# A nanobody on a halobacterial output domain

The surface this nanobody covers is largely acidic, running from short helices across neighbouring loops and strands to a proline-rich tail. It belongs to a halobacterial output domain-containing protein from Natrinema. Every structure here is computed, and each effect on binding reflects a prediction model's assessment of the interface, not a measurement.

Target: MTDFQNHDVDGADGGTPFVTERKSSETTVQAILRGITTVTGVDETELDPLYDAVAVEALTALVEHGDRPIRVTFGYEGHTVVVDGDGSIRIVDDPPRNPPAGSD

Starting nanobody: EVQLVESGGGVVQPGGSLRLSCVASRIPVRLESMAWYRQTPGNQRDWLATISKSDNLNYADSVKGRFTVSRDNAKNTVYLQMNSLRPEDTALYYCRDQRKGYWGQGTLVTVSS

Co-folded model of the target and the binder:
Amino acid sequence: MTDFQNHDVDGADGGTPFVTERKSSETTVQAILRGITTVTGVDETELDPLYDAVAVEALTALVEHGDRPIRVTFGYEGHTVVVDGDGSIRIVDDPPRNPPAGSD
Amino acid sequence: EVQLVESGGGVVQPGGSLRLSCVASRIPVRLESMAWYRQTPGNQRDWLATISKSDNLNYADSVKGRFTVSRDNAKNTVYLQMNSLRPEDTALYYCRDQRKGYWGQGTLVTVSS
Repeated sequence: MTDFQNHDVDGADGGTPFVTERKSSETTVQAILRGITTVTGVDETELDPLYDAVAVEALTALVEHGDRPIRVTFGYEGHTVVVDGDGSIRIVDDPPRNPPAGSD
Repeated sequence: EVQLVESGGGVVQPGGSLRLSCVASRIPVRLESMAWYRQTPGNQRDWLATISKSDNLNYADSVKGRFTVSRDNAKNTVYLQMNSLRPEDTALYYCRDQRKGYWGQGTLVTVSS
């Protein structure tokens, strides 16, 4: 029996990352946006442009060119996005917290 | 400082209803995409519902038709109306500002007979 009257049993650490793979029919950008919309429920047209968060052409060139062990990490839409050269994309949200005074 | 404070959780019988509130400080909910999530012990937080800054509404399949997200800009508050509650809806419920990633502390909902 799970005791749901306890508070957050995972403490303050982040949850399990959402993991997906870039499909052969997608660009890296499309795969990132698909992952973000899945975990946030925010339609793609209402997201901030990805190019504000990362140099999109550089990202694409690094991770789509060859079979190199490249990993790019950047912040986007309140999540940490990790893109690997093998087509793996991980999206990690923040744990429940109060921000310190004066932080953004 | 930005704060999100959830309330309205409690114990309810299956088939019952609850309304959760998320009161925001120092962030205008009118200008943000705001969402509700829930978490059971040992599991990741599951997305449930989002009201976008353009008032588009999106729901996870598991709650579509039973839950409704809304906001009251004058009170700077986001709501989750939960109807036809089931035991599997028992969880800690969180609101989140989707752009900045701020979370509330959660409010517990228990659905049991």

We number each chain sequentially, without an antibody numbering scheme. At the start, binder framework residues Y37 and W47 hydrogen-bond to the backbone of target V39 and T40. CDR2 meets target E46, and CDR3 reaches target G78. We compare each mutant with the parent sequence, the best design so far.

## 1. Positions 54, 98 and 101

We begin with S54→Y in CDR2, and Q98→V and G101→V in CDR3. Predicted binding is stronger. Positions 54 and 98 give up hydrogen bonds but pack against target E46 and T40, respectively. Where glycine offered little, V101 packs against target G78 and D94 and forms a backbone hydrogen bond with target R97. The pose shifts, and binder R99 gains a salt bridge to target E77. The added packing and charge pairing may outweigh the lost bonds. This becomes the parent sequence.

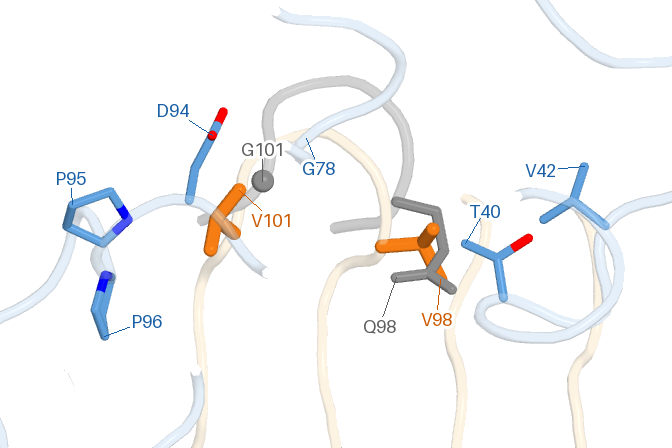
Q98→V and G101→V near target T40, G78 and D94, with old side chains gray, new ones orange and target residues blue. In every panel, a dashed line is a polar contact in that particular model; the text goes by what most predictions agree on, which may be fewer bonds.

## 2. Positions 52, 96 and 101

With S52→E, R96→W and V101→L, we expect a much weaker binder. No reliable pose emerges, so we reason from the parent. Its S52 hydrogen-bonds to target E46, which glutamate could repel, and tryptophan cannot reproduce the salt bridge from CDR3's R96 to target D93.

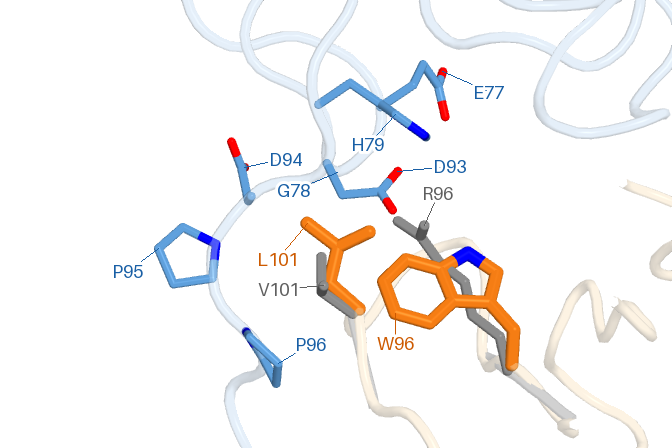
V101→L and R96→W overlaid on the parent pose, near target G78, D93 and D94.

## 3. Positions 52 and 99

S52→Y with R99→E makes predicted binding far weaker, and the binder's placement is uncertain. The parent's R99 pairs with target D48 and E77, so reversing its charge probably turns attraction into repulsion. Tyrosine may also crowd position 52.

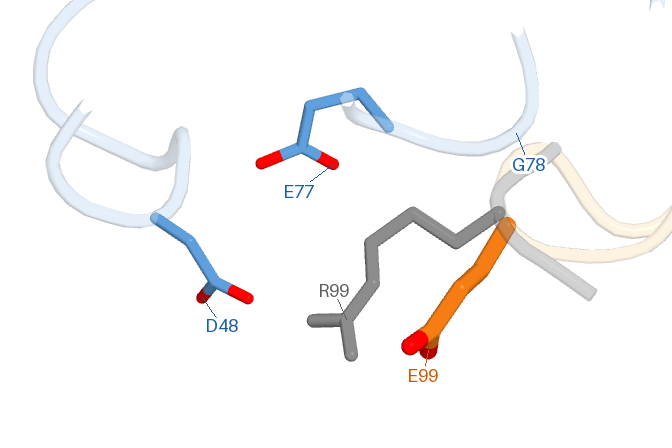
R99→E overlaid on the parent pose, near target D48 and E77.

## 4. Positions 99, 100 and 102

Now take R99→Y, K100→L and Y102→G, all in CDR3. Predicted binding is much weaker, with no dependable pose. K100 only grazes the target, but the other mutations remove R99's charge and the ring that rests against target R97 and N98. Either loss could matter.

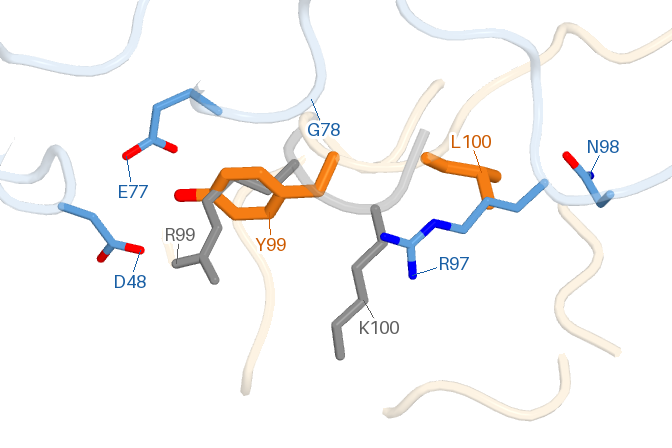
R99→Y and K100→L overlaid on the parent pose, near target D48, E77 and R97.

## 5. Positions 50, 54 and 100

The mutant carrying T50→I, Y54→H and K100→E is expected to be a far weaker binder. Its pose is unresolved. In the parent, CDR2's T50 hydrogen-bonds to the backbone of target T40, and isoleucine lacks threonine's hydroxyl. Glutamate also brings negative charge toward an acidic target.

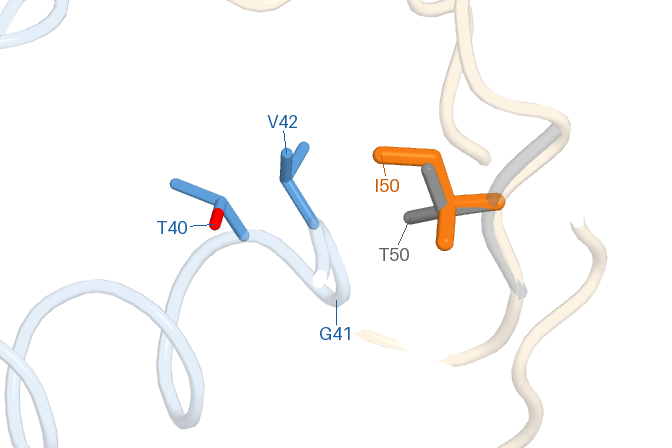
T50→I overlaid on the parent pose, near target T40, G41 and V42.

## 6. Positions 54, 96 and 101

For Y54→K, R96→F and V101→T, predicted binding is much weaker. K54 still packs against target E46, but F96 loses arginine's bonds to target G78 and D93. In a shifted pose, T101 keeps only its packing on target G78. That suggests CDR3 has loosened its hold.

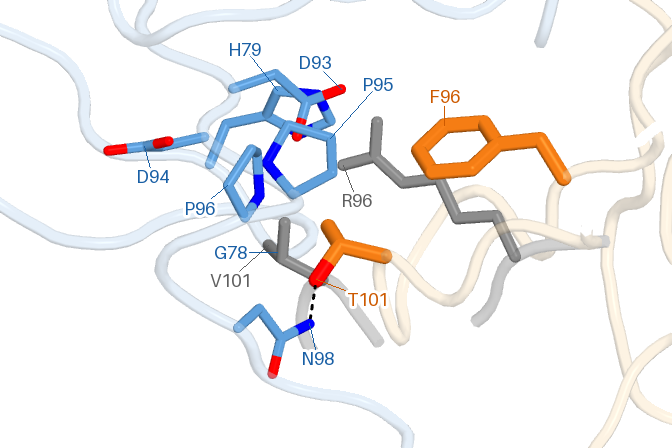
V101→T and R96→F near target G78, D93 and D94.

## 7. Positions 53 and 54

K53→R and Y54→N, both in CDR2, give an expected stronger binder. The lysine had no lasting contact, whereas arginine forms a salt bridge with target D48 and hydrogen-bonds to the backbone of target E46. N54 replaces ring packing with a hydrogen bond to that glutamate. Both plausibly suit this acidic patch, and we carry both forward.

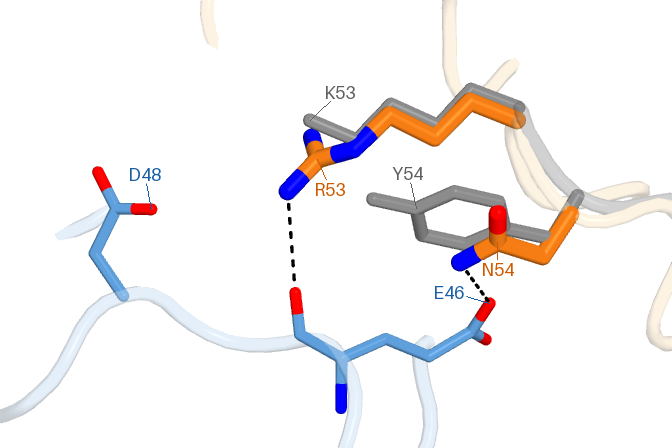
Y54→N and K53→R near target E46 and D48.

## 8. Positions 52 and 96

Pair S52→N with R96→M, and predicted binding is far weaker. N52 leaves target E46 for target G41 and D43, while M96 holds no steady contact. As the pose moves, binder R53 switches its salt bridge from target D48 to E46. The new contacts apparently cannot make up for the old.

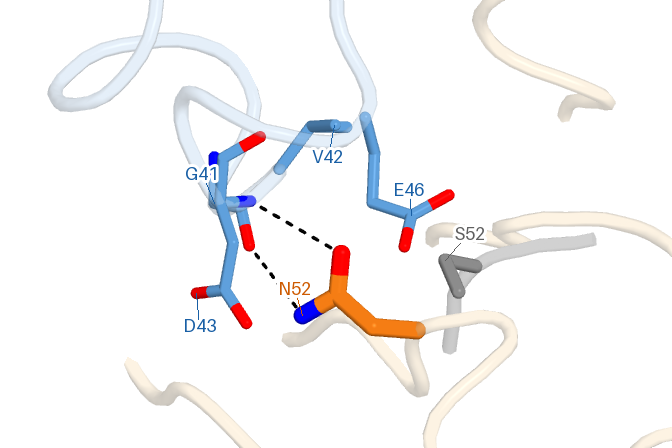
S52→N near target G41, D43 and E46.

## 9. Positions 96, 98 and 102

Next come R96→G, V98→I and Y102→W, and we expect a much weaker binder. The larger I98 reaches target V42 as well as T40, but positions 96 and 102 disengage. The binder shifts, and its Y37 loses the hydrogen bond to target V39, so the disturbance extends beyond CDR3.

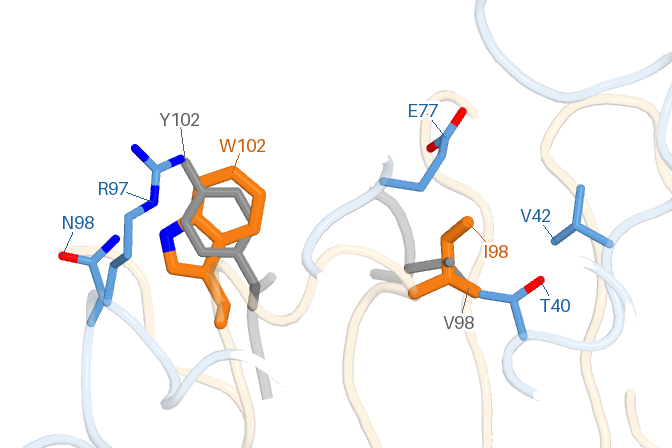
V98→I and Y102→W near target T40, V42, R97 and N98.

## 10. Positions 96 and 102

Predicted binding with R96→E and Y102→R is far weaker. Neither new residue keeps a steady contact, and in the altered pose binder V101 lets go of target D94 and R97. Like charges may be responsible: glutamate replaces the partner of target D93, and arginine replaces a partner of target R97.

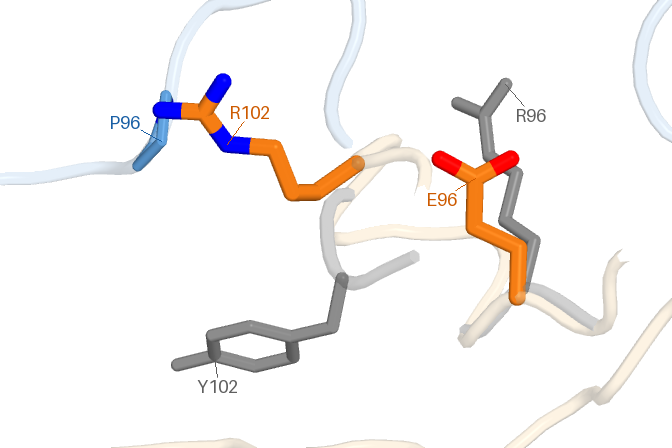
Y102→R and R96→E near target P96, with the parent overlaid on the new pose.

## 11. Positions 54, 56 and 101

N54→D, N56→D and V101→G yield a much weaker predicted binder, with no convincing pose. Both parent asparagines hydrogen-bond to target E46, which aspartates would probably repel. Glycine also removes the side chain that packs against target G78, D94 and P96.

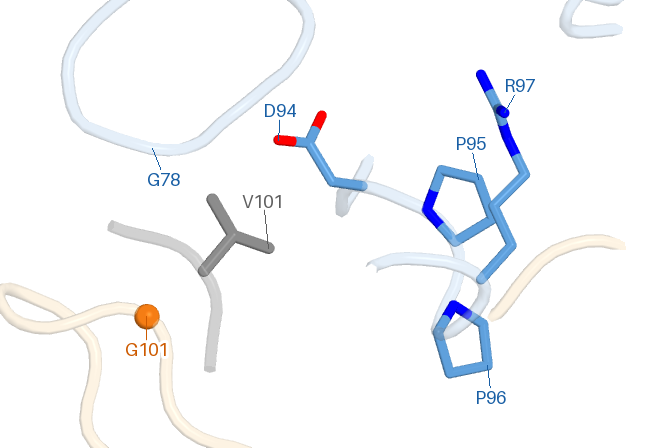
V101→G near target G78, D94 and P96.

## 12. Positions 52, 53 and 101

Here we have S52→Y, R53→K and V101→I. Predicted binding is far weaker, and the pose is uncertain. Lysine at 53 made no steady contact earlier, so arginine's hold on target E46 and D48 may be lost. Extra bulk at 52 or 101 could contribute.

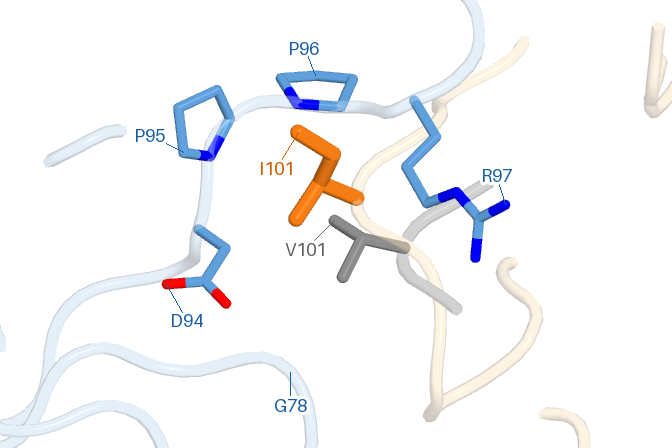
V101→I overlaid on the parent pose, near target G78, D94 and P96.

## 13. Positions 58, 96 and 102

Combining N58→D, R96→K and Y102→E gives a much weaker expected binder. The pose shifts, CDR2's position 58 loses its hydrogen bonds to target G41 and D43, and E102 disengages. Although still positive, K96 only brushes target D93, perhaps because lysine lacks arginine's reach and broad hydrogen-bonding group.

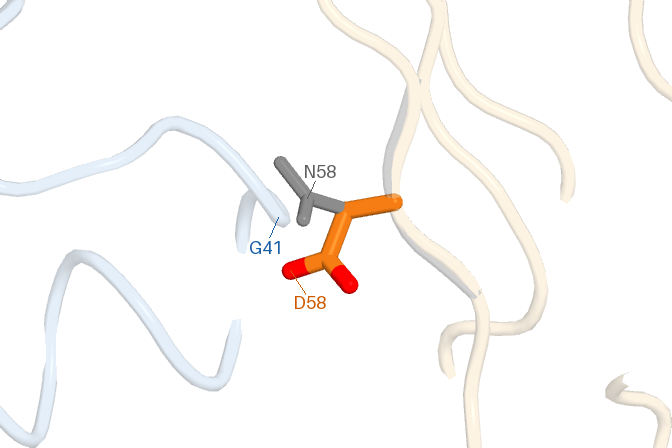
N58→D near target G41, with the parent overlaid on the new pose.

## 14. Positions 33, 52 and 99

With S33→N in CDR1, S52→G and R99→K, predicted binding is stronger. Serine at 33 scarcely met target V42, but asparagine packs against it and hydrogen-bonds to the backbone of target E46. K99 keeps the salt bridge to target D48, though it only packs against E77. Glycine gives up a hydrogen bond to target E46 but may make room, since binder R53 now packs against that residue. All three mutations enter the parent sequence.

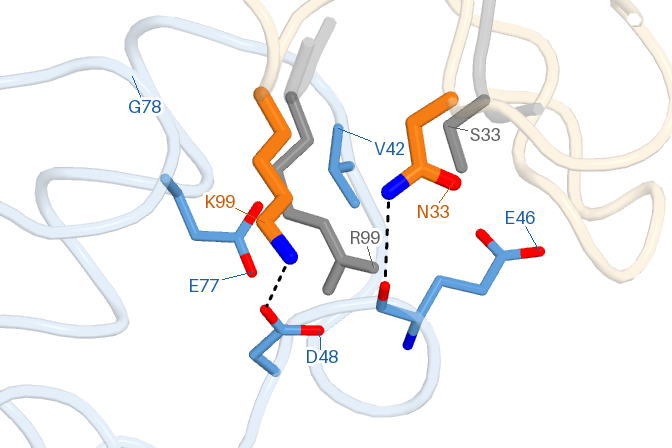
R99→K and S33→N near target V42, E46, D48 and E77.

## 15. Positions 33, 99 and 101

We expect a far weaker binder from N33→T, K99→I and V101→Y. There is no trustworthy pose to inspect. Isoleucine cannot form a salt bridge with target D48, threonine may not reach target E46, and tyrosine may overfill valine's space.

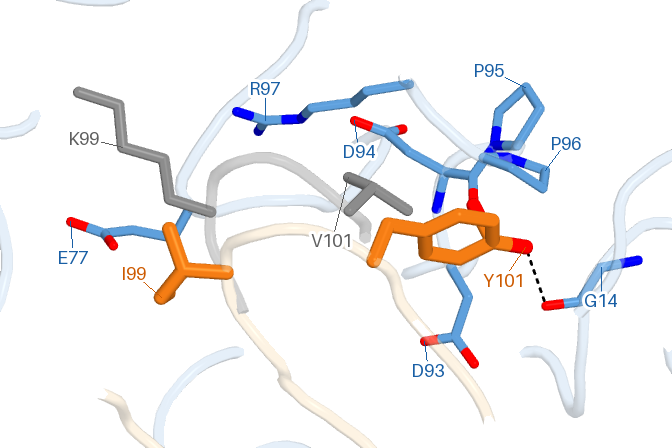
V101→Y and K99→I near target E77, D94 and P96.

## 16. Positions 33, 55 and 102

N33→D, D55→Q and Y102→H leave predicted binding much weaker. D33 still packs against target V42, but lacks an amide to donate to the backbone of target E46. Position 55 loses its backbone hydrogen bond to that glutamate, and H102 drops away from target R97 and N98. New hydrogen bonds elsewhere in CDR2 seem not to compensate.

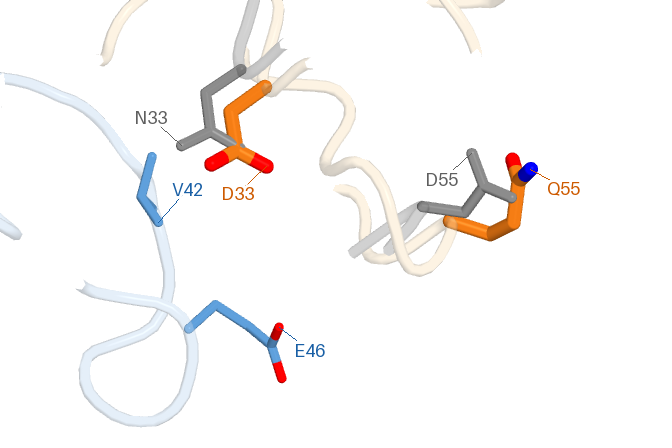
N33→D and D55→Q near target V42 and E46.

## 17. Positions 96, 100 and 101

For R96→Y, K100→Q and V101→Q, predicted binding is far weaker. Q100 gains a hydrogen bond to target R97 through its backbone, but Y96 loses the bonds to target G78 and D93, and Q101 retains only target G78. Those losses probably dominate.

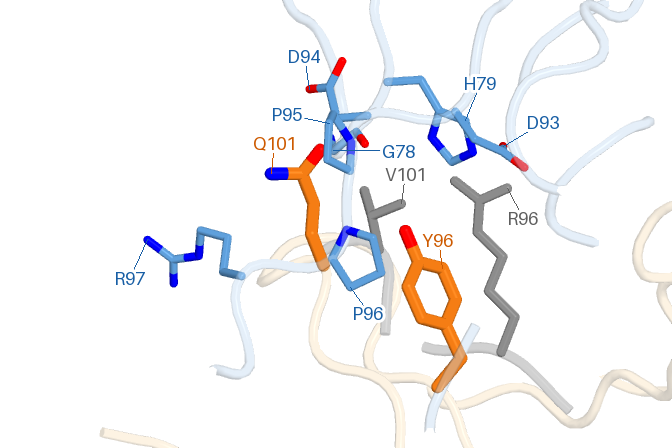
V101→Q and R96→Y near target G78, D93 and D94.

## What this target wants

The best design is mutant 14. It has a confidently modelled interface and is expected to be a much stronger binder than our starting nanobody.

Final nanobody: EVQLVESGGGVVQPGGSLRLSCVASRIPVRLENMAWYRQTPGNQRDWLATIGRNDNLNYADSVKGRFTVSRDNAKNTVYLQMNSLRPEDTALYYCRDVKKVYWGQGTLVTVSS

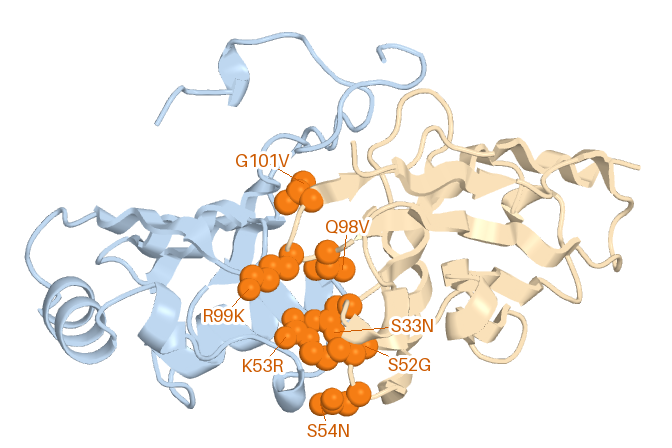
The final complex, with the target pale blue, the binder pale orange and side chains changed from the start as orange spheres.

Because mutations always come in groups, each position's preference is an inference. The predictions favor positive charge facing the target's acids: arginine at binder 53 and arginine or lysine at 99 for target D48, and arginine at 96 for target D93. They favor neutral hydrogen-bond donors at binder 33, 50, 54, 56 and 58, along the target's T40 to E46 stretch, supported by framework Y37 and W47.

For packing, they favor compact valines at binder 98 and 101, with binder Y102 and W103 against the target's tail. They disfavor anything larger than serine at 52, replacing binder R96, V101 or Y102, and adding acidic side chains at this interface.